# Fitting a minibinder to dynein light chain roadblock

The site on dynein light chain roadblock posed a mixed chemical problem. An exposed strand edge offered backbone hydrogen bonds, while the helices and sheet on either side presented hydrophobic surfaces bordered by charges. A binder had to cover those surfaces without disturbing the strand pairing or stranding polar groups away from water.

Target sequence: MAEVEETIKRIQSQKGVQGIIIVNAEGIPIKSTLDNTSTVQYAANIHQLLMKARGIVRDIDPQNDLTFLRVRSKKNEIMIAPDKDYFLIVIQNPTE

The starting design, a 66-residue minibinder, met this site with a strand and two helices.

Starting sequence: MEKEEFFVEIQNNGGMLEDTILASNIKDLAEIIEERREEYKKMIPKPIRKSSLQREFLEFLKELNN

All structures and outcomes here were computed, and none was tested experimentally. Each variant was made from the best design so far, the incumbent, and compared with it. Mutated residues always belong to the binder, and their contact partners to the target.

## Phe7Glu + Glu9Asp

On the binder's strand, Phe7 lay against target Arg72, and Glu9 formed a salt bridge with Arg70. The predicted affinity of this variant roughly equalled the incumbent's, so the starting design stayed. Both new carboxylates paired with Arg70, and the backbone hydrogen bonds survived. The added salt bridge may have offset the lost aromatic packing.

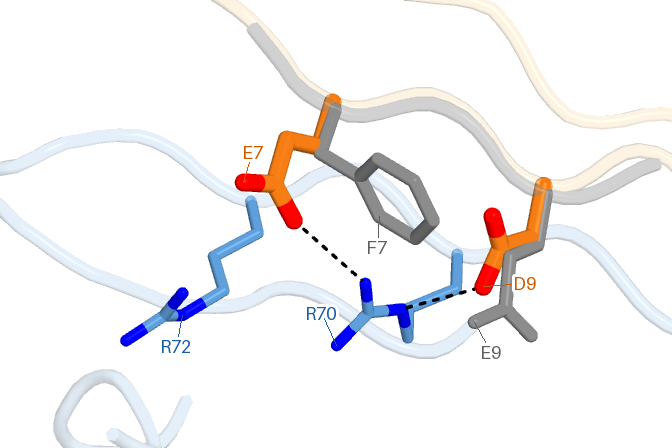
Phe7Glu and Glu9Asp, with old side chains in gray and new ones in orange, beside target Arg70 and Arg72 in blue. Throughout, dashed lines are the polar contacts of just the one model drawn; the text follows the consensus of the predictions, so the two can differ.

## Arg37Glu + Gln54Val

Arg37, in the first helix, touched target Ile56, hydrogen-bonded to the Gly55 backbone and paired with Asp59; Gln54, in the second, touched Phe68. Here the mutations kept predicted binding steady and were not retained. Val54 still met Phe68, but Glu37 put like charge beside Asp59. A new salt bridge from binder Glu34 to target Lys52 perhaps compensated.

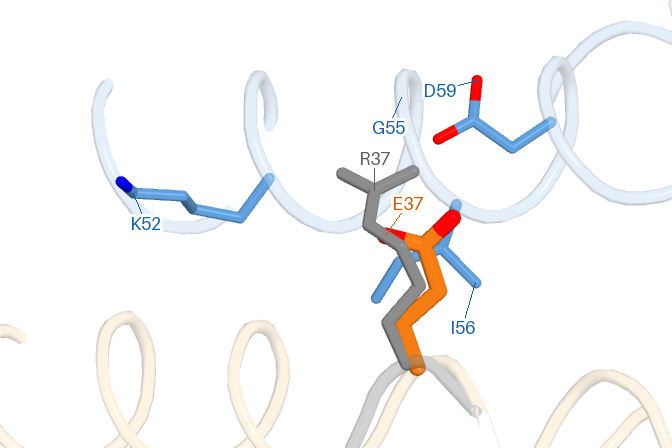
Arg37Glu beside target Lys52, Gly55, Ile56 and Asp59.

## Glu9Asp + Gln11Leu + Leu64Met

Glu9 paired with target Arg70, Gln11 made backbone bonds to Thr67 and Phe68, and Leu64, in the second helix, touched Val4. Modelled binding was flat against the incumbent, which stayed. Met64 shifted to Tyr86, while both strand positions kept their contacts, as might be expected of pairing through the main chain.

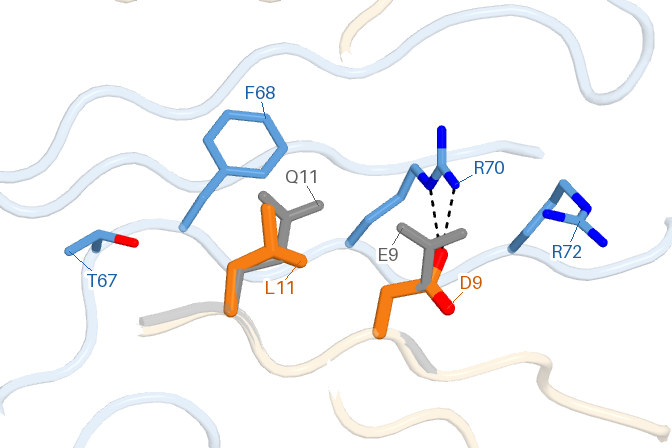
Gln11Leu and Glu9Asp opposite target Thr67, Phe68, Arg70 and Arg72.

## Phe57Val + Glu63Arg

In the second helix, Phe57 spread across the target's sheet, including Phe68, Met79, Ala81, Leu88 and Val90, while Glu63 hydrogen-bonded to Thr7. This variant outperformed the incumbent in predicted binding and replaced it. Val57 kept Phe68, Leu88 and Val90, Arg63 paired with Glu3, and binder Leu58 and Leu64 gained contacts with target Phe68 and Ile22, respectively. A smaller residue at 57 may have let the helix settle, although neither mutation was tried alone.

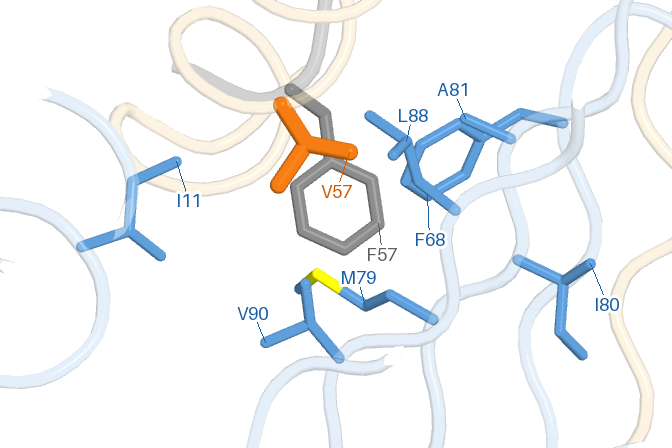
Phe57Val over target Phe68, Met79, Ala81, Leu88 and Val90.

## Asn12Phe + Arg63Glu

Asn12, at the strand's end, touched target Val57 and hydrogen-bonded to Asn64; Arg63 paired with Glu3. With these mutations in place, the incumbent was predicted to be outperformed, and both were carried forward. Phe12 lay against target Val57, Ile60 and Asn64, while Glu63 regained Thr7 despite the nearby negative charge of Glu3. Covering more hydrophobic surface plausibly outweighed the lost salt bridge.

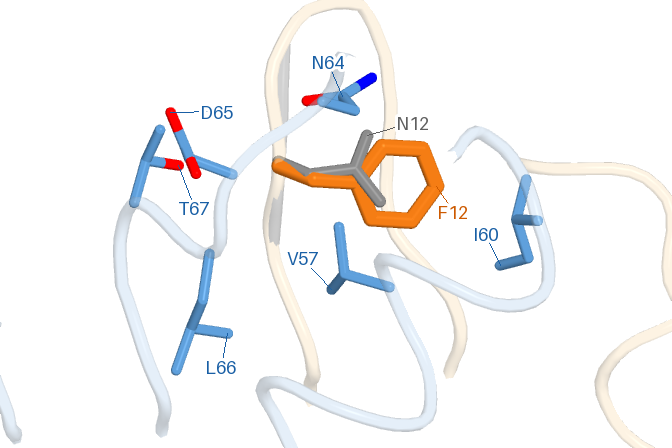
Asn12Phe beside target Val57, Ile60, Asn64 and Thr67.

## Glu9Gln + Gln11Ser + Ser51Leu

Glu9 formed a salt bridge with target Arg70, Gln11 rested on Phe68, and the loop residue Ser51 grazed Met79. Compared with the incumbent, the combination was predicted to reduce affinity. Backbone pairing persisted and Leu51 reached Arg70, but Gln9 offered that arginine a neutral hydrogen bond instead. Since aspartate had been tolerated at 9, lost charge was a reasonable, if unproven, explanation.

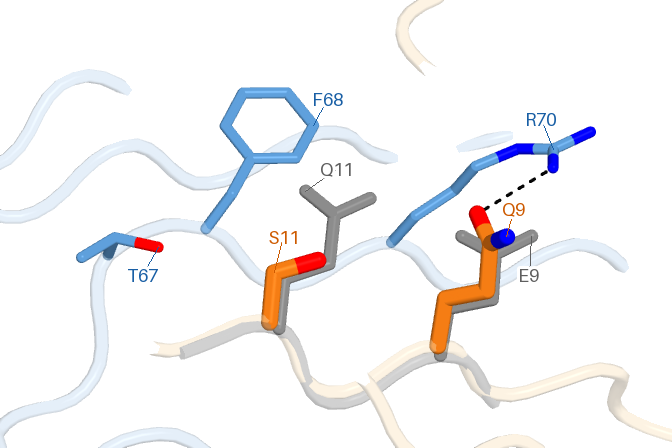
Gln11Ser and Glu9Gln opposite target Thr67, Phe68 and Arg70.

## Phe12Asp + Glu63Trp

Phe12 covered target Val57, Ile60 and Asn64, and Glu63 bonded to Thr7. The computed affinity conferred by this pair trailed the incumbent's. Asp12 hydrogen-bonded to Asn64 but no longer reached Ile60, while Trp63 leaned on Glu3 and Val4. Putting a carboxylate against a hydrophobic patch probably carried a desolvation cost.

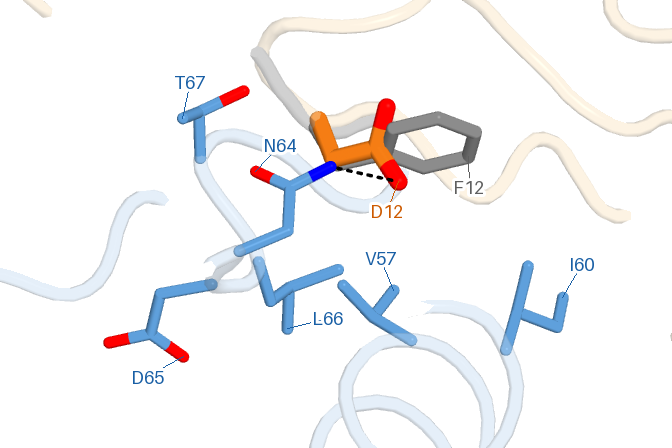
Phe12Asp beside target Val57, Ile60 and Asn64.

## Leu53Met + Phe60Tyr

In the second helix, Leu53 touched target Met79, and Phe60 nestled among Val4, Thr7, Ile8, Ile11, Ile22 and Leu88. Here the mutations lowered predicted binding. Met53 extended to Gln14, Val17 and Gln92, but Tyr60 retained only Thr7 and Ile11. That retreat suggested a hydroxyl ill suited to the largely nonpolar pocket, though Met53 may have contributed.

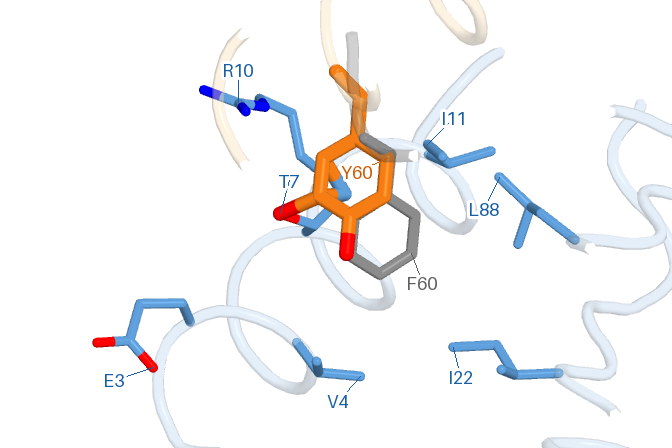
Phe60Tyr near target Val4, Thr7, Ile11, Ile22 and Leu88.

## Ile26Ser + Val57Phe

Ile26, in the first helix, contacted target Tyr42, Asn45 and Leu49; binder Val57 sat on Phe68, Leu88 and Val90. Modelled binding was down against the incumbent. Ser26 hydrogen-bonded to Asn45 but gave up Tyr42 and Leu49. Phe57 touched more of the sheet, yet binder Phe6 and Leu29 lost target Val71. Either lost hydrophobic cover or the ring's bulk could have been responsible.

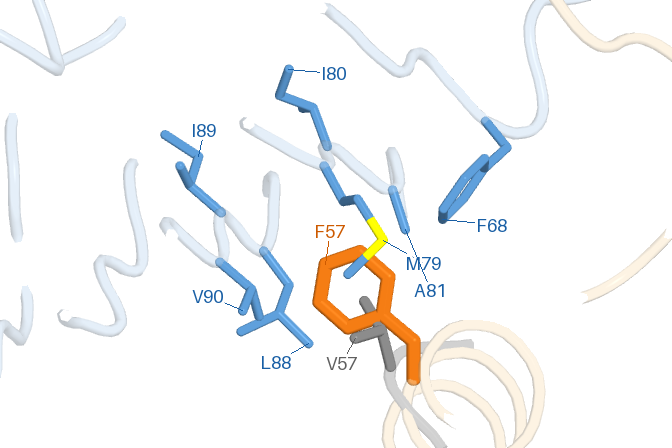
Val57Phe over target Phe68, Met79, Ala81, Leu88 and Val90.

## Asn13Gln + Leu53Tyr

The loop residue Asn13 held target Asn64 through backbone and side-chain hydrogen bonds, and Leu53 touched Met79. The variant underperformed the incumbent in predicted binding. Gln13 kept only the backbone bond. Tyr53 added Ile11, Gln14 and Gln92, but binder Val57 came off target Phe68, so the ring may have displaced the helix.

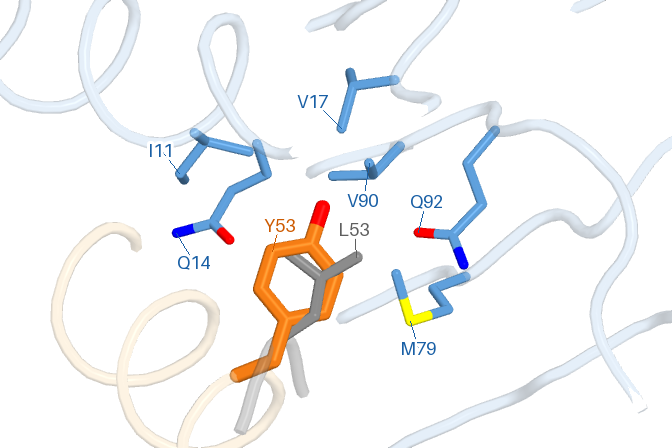
Leu53Tyr among target Ile11, Gln14, Met79 and Gln92.

## Glu5Asn + Lys27Thr

Glu5, on the strand, only brushed target Arg72 and Ser73, as Lys27, in the first helix, did Asn45. With these mutations, the incumbent was predicted to be matched, and it stayed. Asn5 remained peripheral, and Thr27 gained a hydrogen bond to Asn45, perhaps worth little where water could compete.

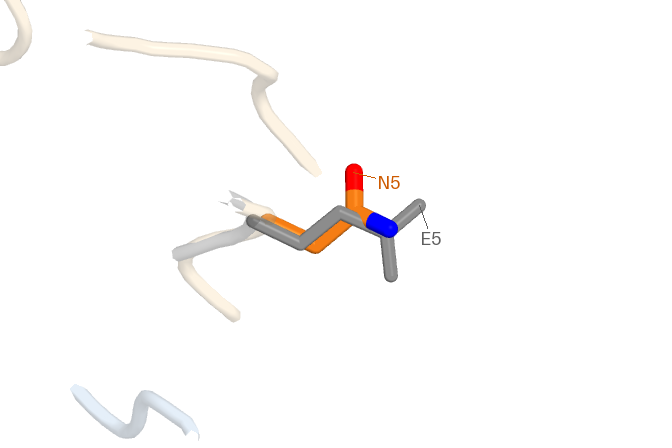
Glu5Asn, with no target residue near enough to be drawn.

## Phe7Trp + Gln11Leu + Val57Phe

Phe7 lay against target Arg72, Gln11 against Phe68, and binder Val57 against Phe68, Leu88 and Val90. Relative to the incumbent, these mutations were predicted to reduce affinity. Trp7 and Leu11 preserved their positions' contacts, whereas Phe57 spread wider and binder Leu58 lost Phe68. Leu11 had been tolerated before, so suspicion again fell on bulk at 57, without clearing Trp7.

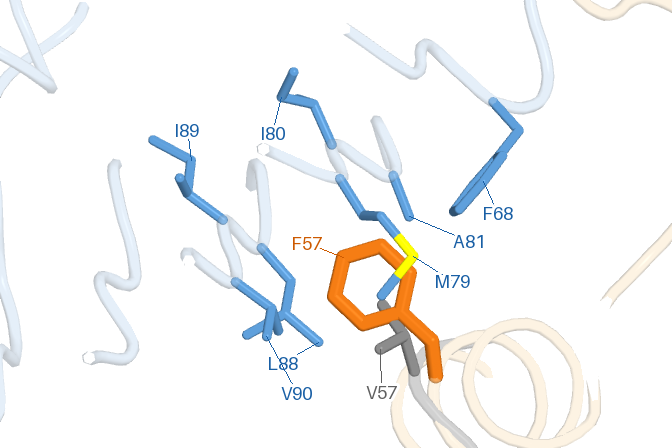
Val57Phe against target Phe68, Met79, Leu88 and Val90.

## Phe12Tyr + Glu63Ser

Phe12 contacted target Val57, Ile60 and Asn64, while Glu63 bonded to Thr7 near Glu3. The expected affinity was about equal to the incumbent's, and neither mutation was kept. Tyr12 still covered target Val57 and Asn64, and Ser63 made no lasting contact. Apparently either ring served at 12, and the bond to Thr7 was dispensable.

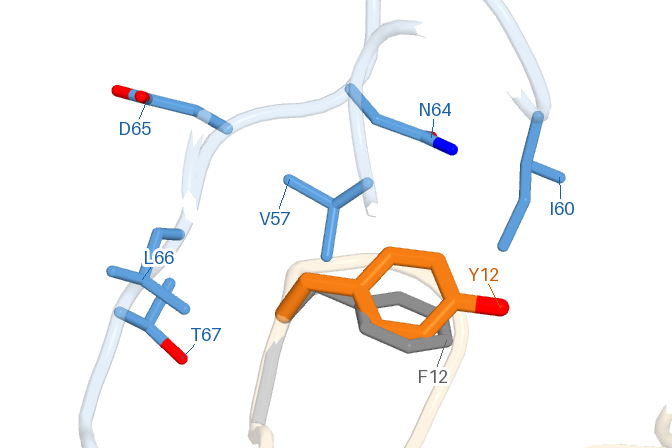
Phe12Tyr beside target Val57, Ile60 and Asn64.

## Leu53Tyr + Leu64Tyr

Toward opposite ends of the second helix, Leu53 touched target Met79, and Leu64 touched Val4 and Ile22. Here the tyrosines lowered computed binding. Both reached further, Tyr53 to Ile11, Gln14 and Val90, and Tyr64 to Ile30 and Tyr86, but binder Val57 lost Phe68 and Val90. Bulk at the ends may have lifted the helix's middle, echoing the earlier Tyr53 variant.

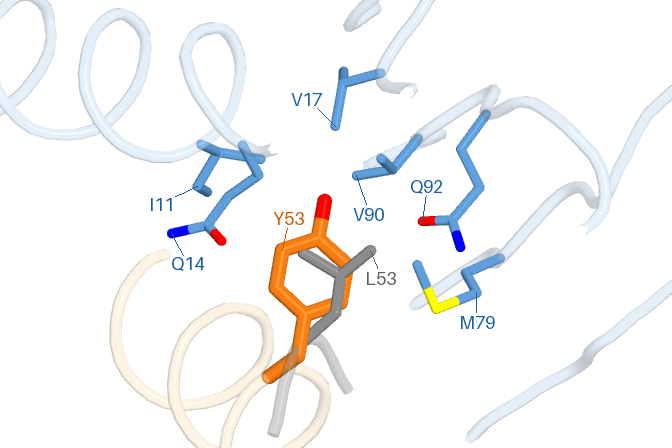
Leu53Tyr among target Ile11, Gln14, Met79 and Val90.

## Ile10Ala + Asn65Trp

Ile10 projected from the strand onto target Ile56 and Leu69; Asn65, near the binder's end, hydrogen-bonded to Asp83. Predicted binding fell below the incumbent's. Ala10 scarcely reached the target, and Trp65 exchanged the hydrogen bond for packing against Asp83 and Tyr86. Unfilled space at 10 was a plausible cause, though the two effects could not be separated.

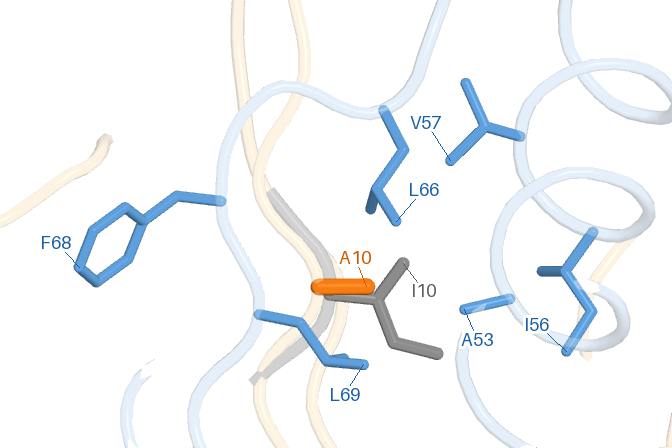
Ile10Ala near target Ile56, Leu66, Phe68 and Leu69.

## Glu34Leu + Arg37Tyr + Val57Ile

In the first helix, Glu34 touched target Lys52, and Arg37 engaged Gly55 and Asp59; binder Val57 rested on Phe68, Leu88 and Val90. This variant outperformed the incumbent in modelled binding and took its place. Leu34 covered Lys52 and Ile56, Tyr37 lay across Ile56, Asp59 and Ile60, and binder Glu31 formed a salt bridge with Lys52. Ile57 added Met79 without a ring's bulk. Better hydrophobic cover by both helices seemed the likely reason, but no single mutation could be credited.

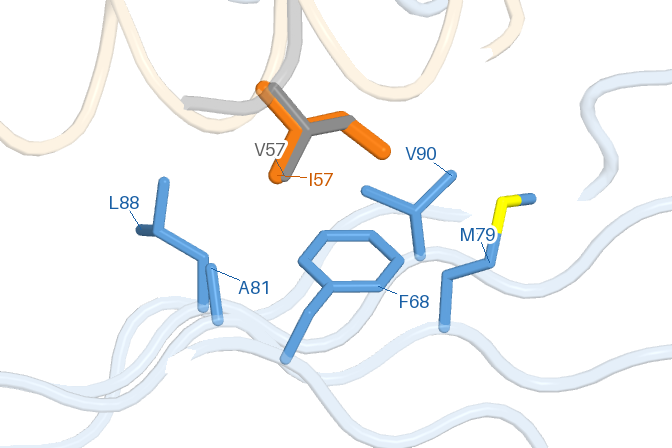
Val57Ile over target Phe68, Met79, Leu88 and Val90.

## Phe6Val + Tyr40Asn + Glu63Asn

Phe6, on the strand, covered target Val71 and Ser73; Tyr40, in the first helix, touched Ile56; and Glu63 met Glu3 and Thr7. Against this variant, the incumbent was predicted to be by far the better binder. Val6 only skimmed the target, and neither asparagine held a stable contact. Because serine had been tolerated at 63, losing one or both aromatic rings probably did most of the damage.

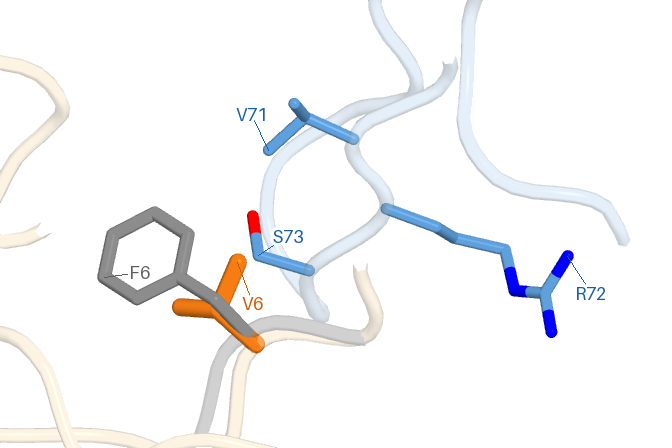
Phe6Val opposite target Val71, Arg72 and Ser73.

## Ile26Val + Asn65Ile

Ile26 contacted target Asn45, Ile46 and Leu49, and Asn65 bonded to Asp83. Compared with the incumbent, the pair was predicted to preserve affinity, and it was not adopted. Val26 kept Asn45 and Leu49, while Ile65 rested against Asp83 without a hydrogen bond. A smaller hydrophobe apparently sufficed at 26, and the terminal bond seemed to matter little.

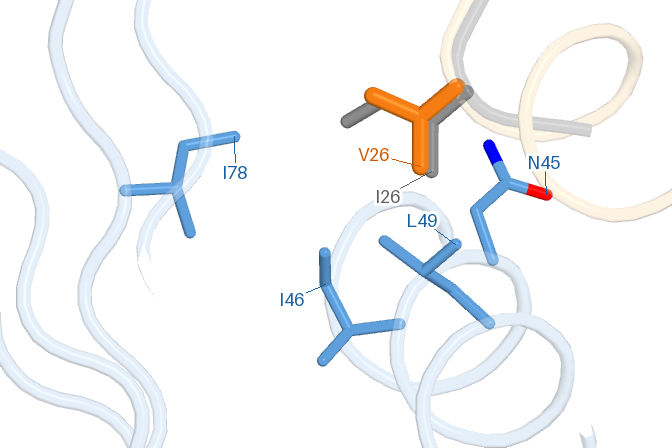
Ile26Val beside target Asn45, Ile46 and Leu49.

## The final design and the target's preferences

The best design overall carried Asn12Phe + Glu34Leu + Arg37Tyr + Phe57Ile. It was predicted to bind far better than the start, with a confidently modelled interface.

Final sequence: MEKEEFFVEIQFNGGMLEDTILASNIKDLAEIILERYEEYKKMIPKPIRKSSLQREILEFLKELNN

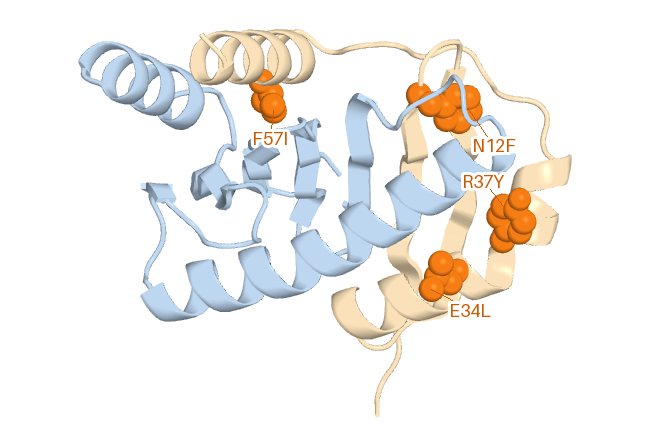
The final complex, with the target in pale blue, the binder in pale orange and side chains differing from the start as orange spheres.

Since mutations always came in groups, preferences at single positions remained inferences. The predictions favored a binder strand paired with the target's edge from Thr67 to Arg72, carrying phenylalanine at 6, an acid at 9 for target Arg70, isoleucine at 10 and an aromatic ring at 12. In the first helix, they favored an aliphatic residue at 26 against target Leu49, with leucine at 34 and tyrosines at 37 and 40 around target Ile56.

In the second helix, they favored fit over size: leucine at 53, valine or isoleucine at 57, and phenylalanine at 60 in the pocket lined by target Ile11, Ile22 and Leu88. Binder positions 5, 11, 27, 63 and 65 appeared more forgiving. The changes to avoid, by these predictions, were shrinking binder residues 6, 10 or 40, neutralizing 9, placing small polar residues at 12 or 26, adding a hydroxyl at 60, and putting rings at 53 or 57, even though those rings touched more of the target.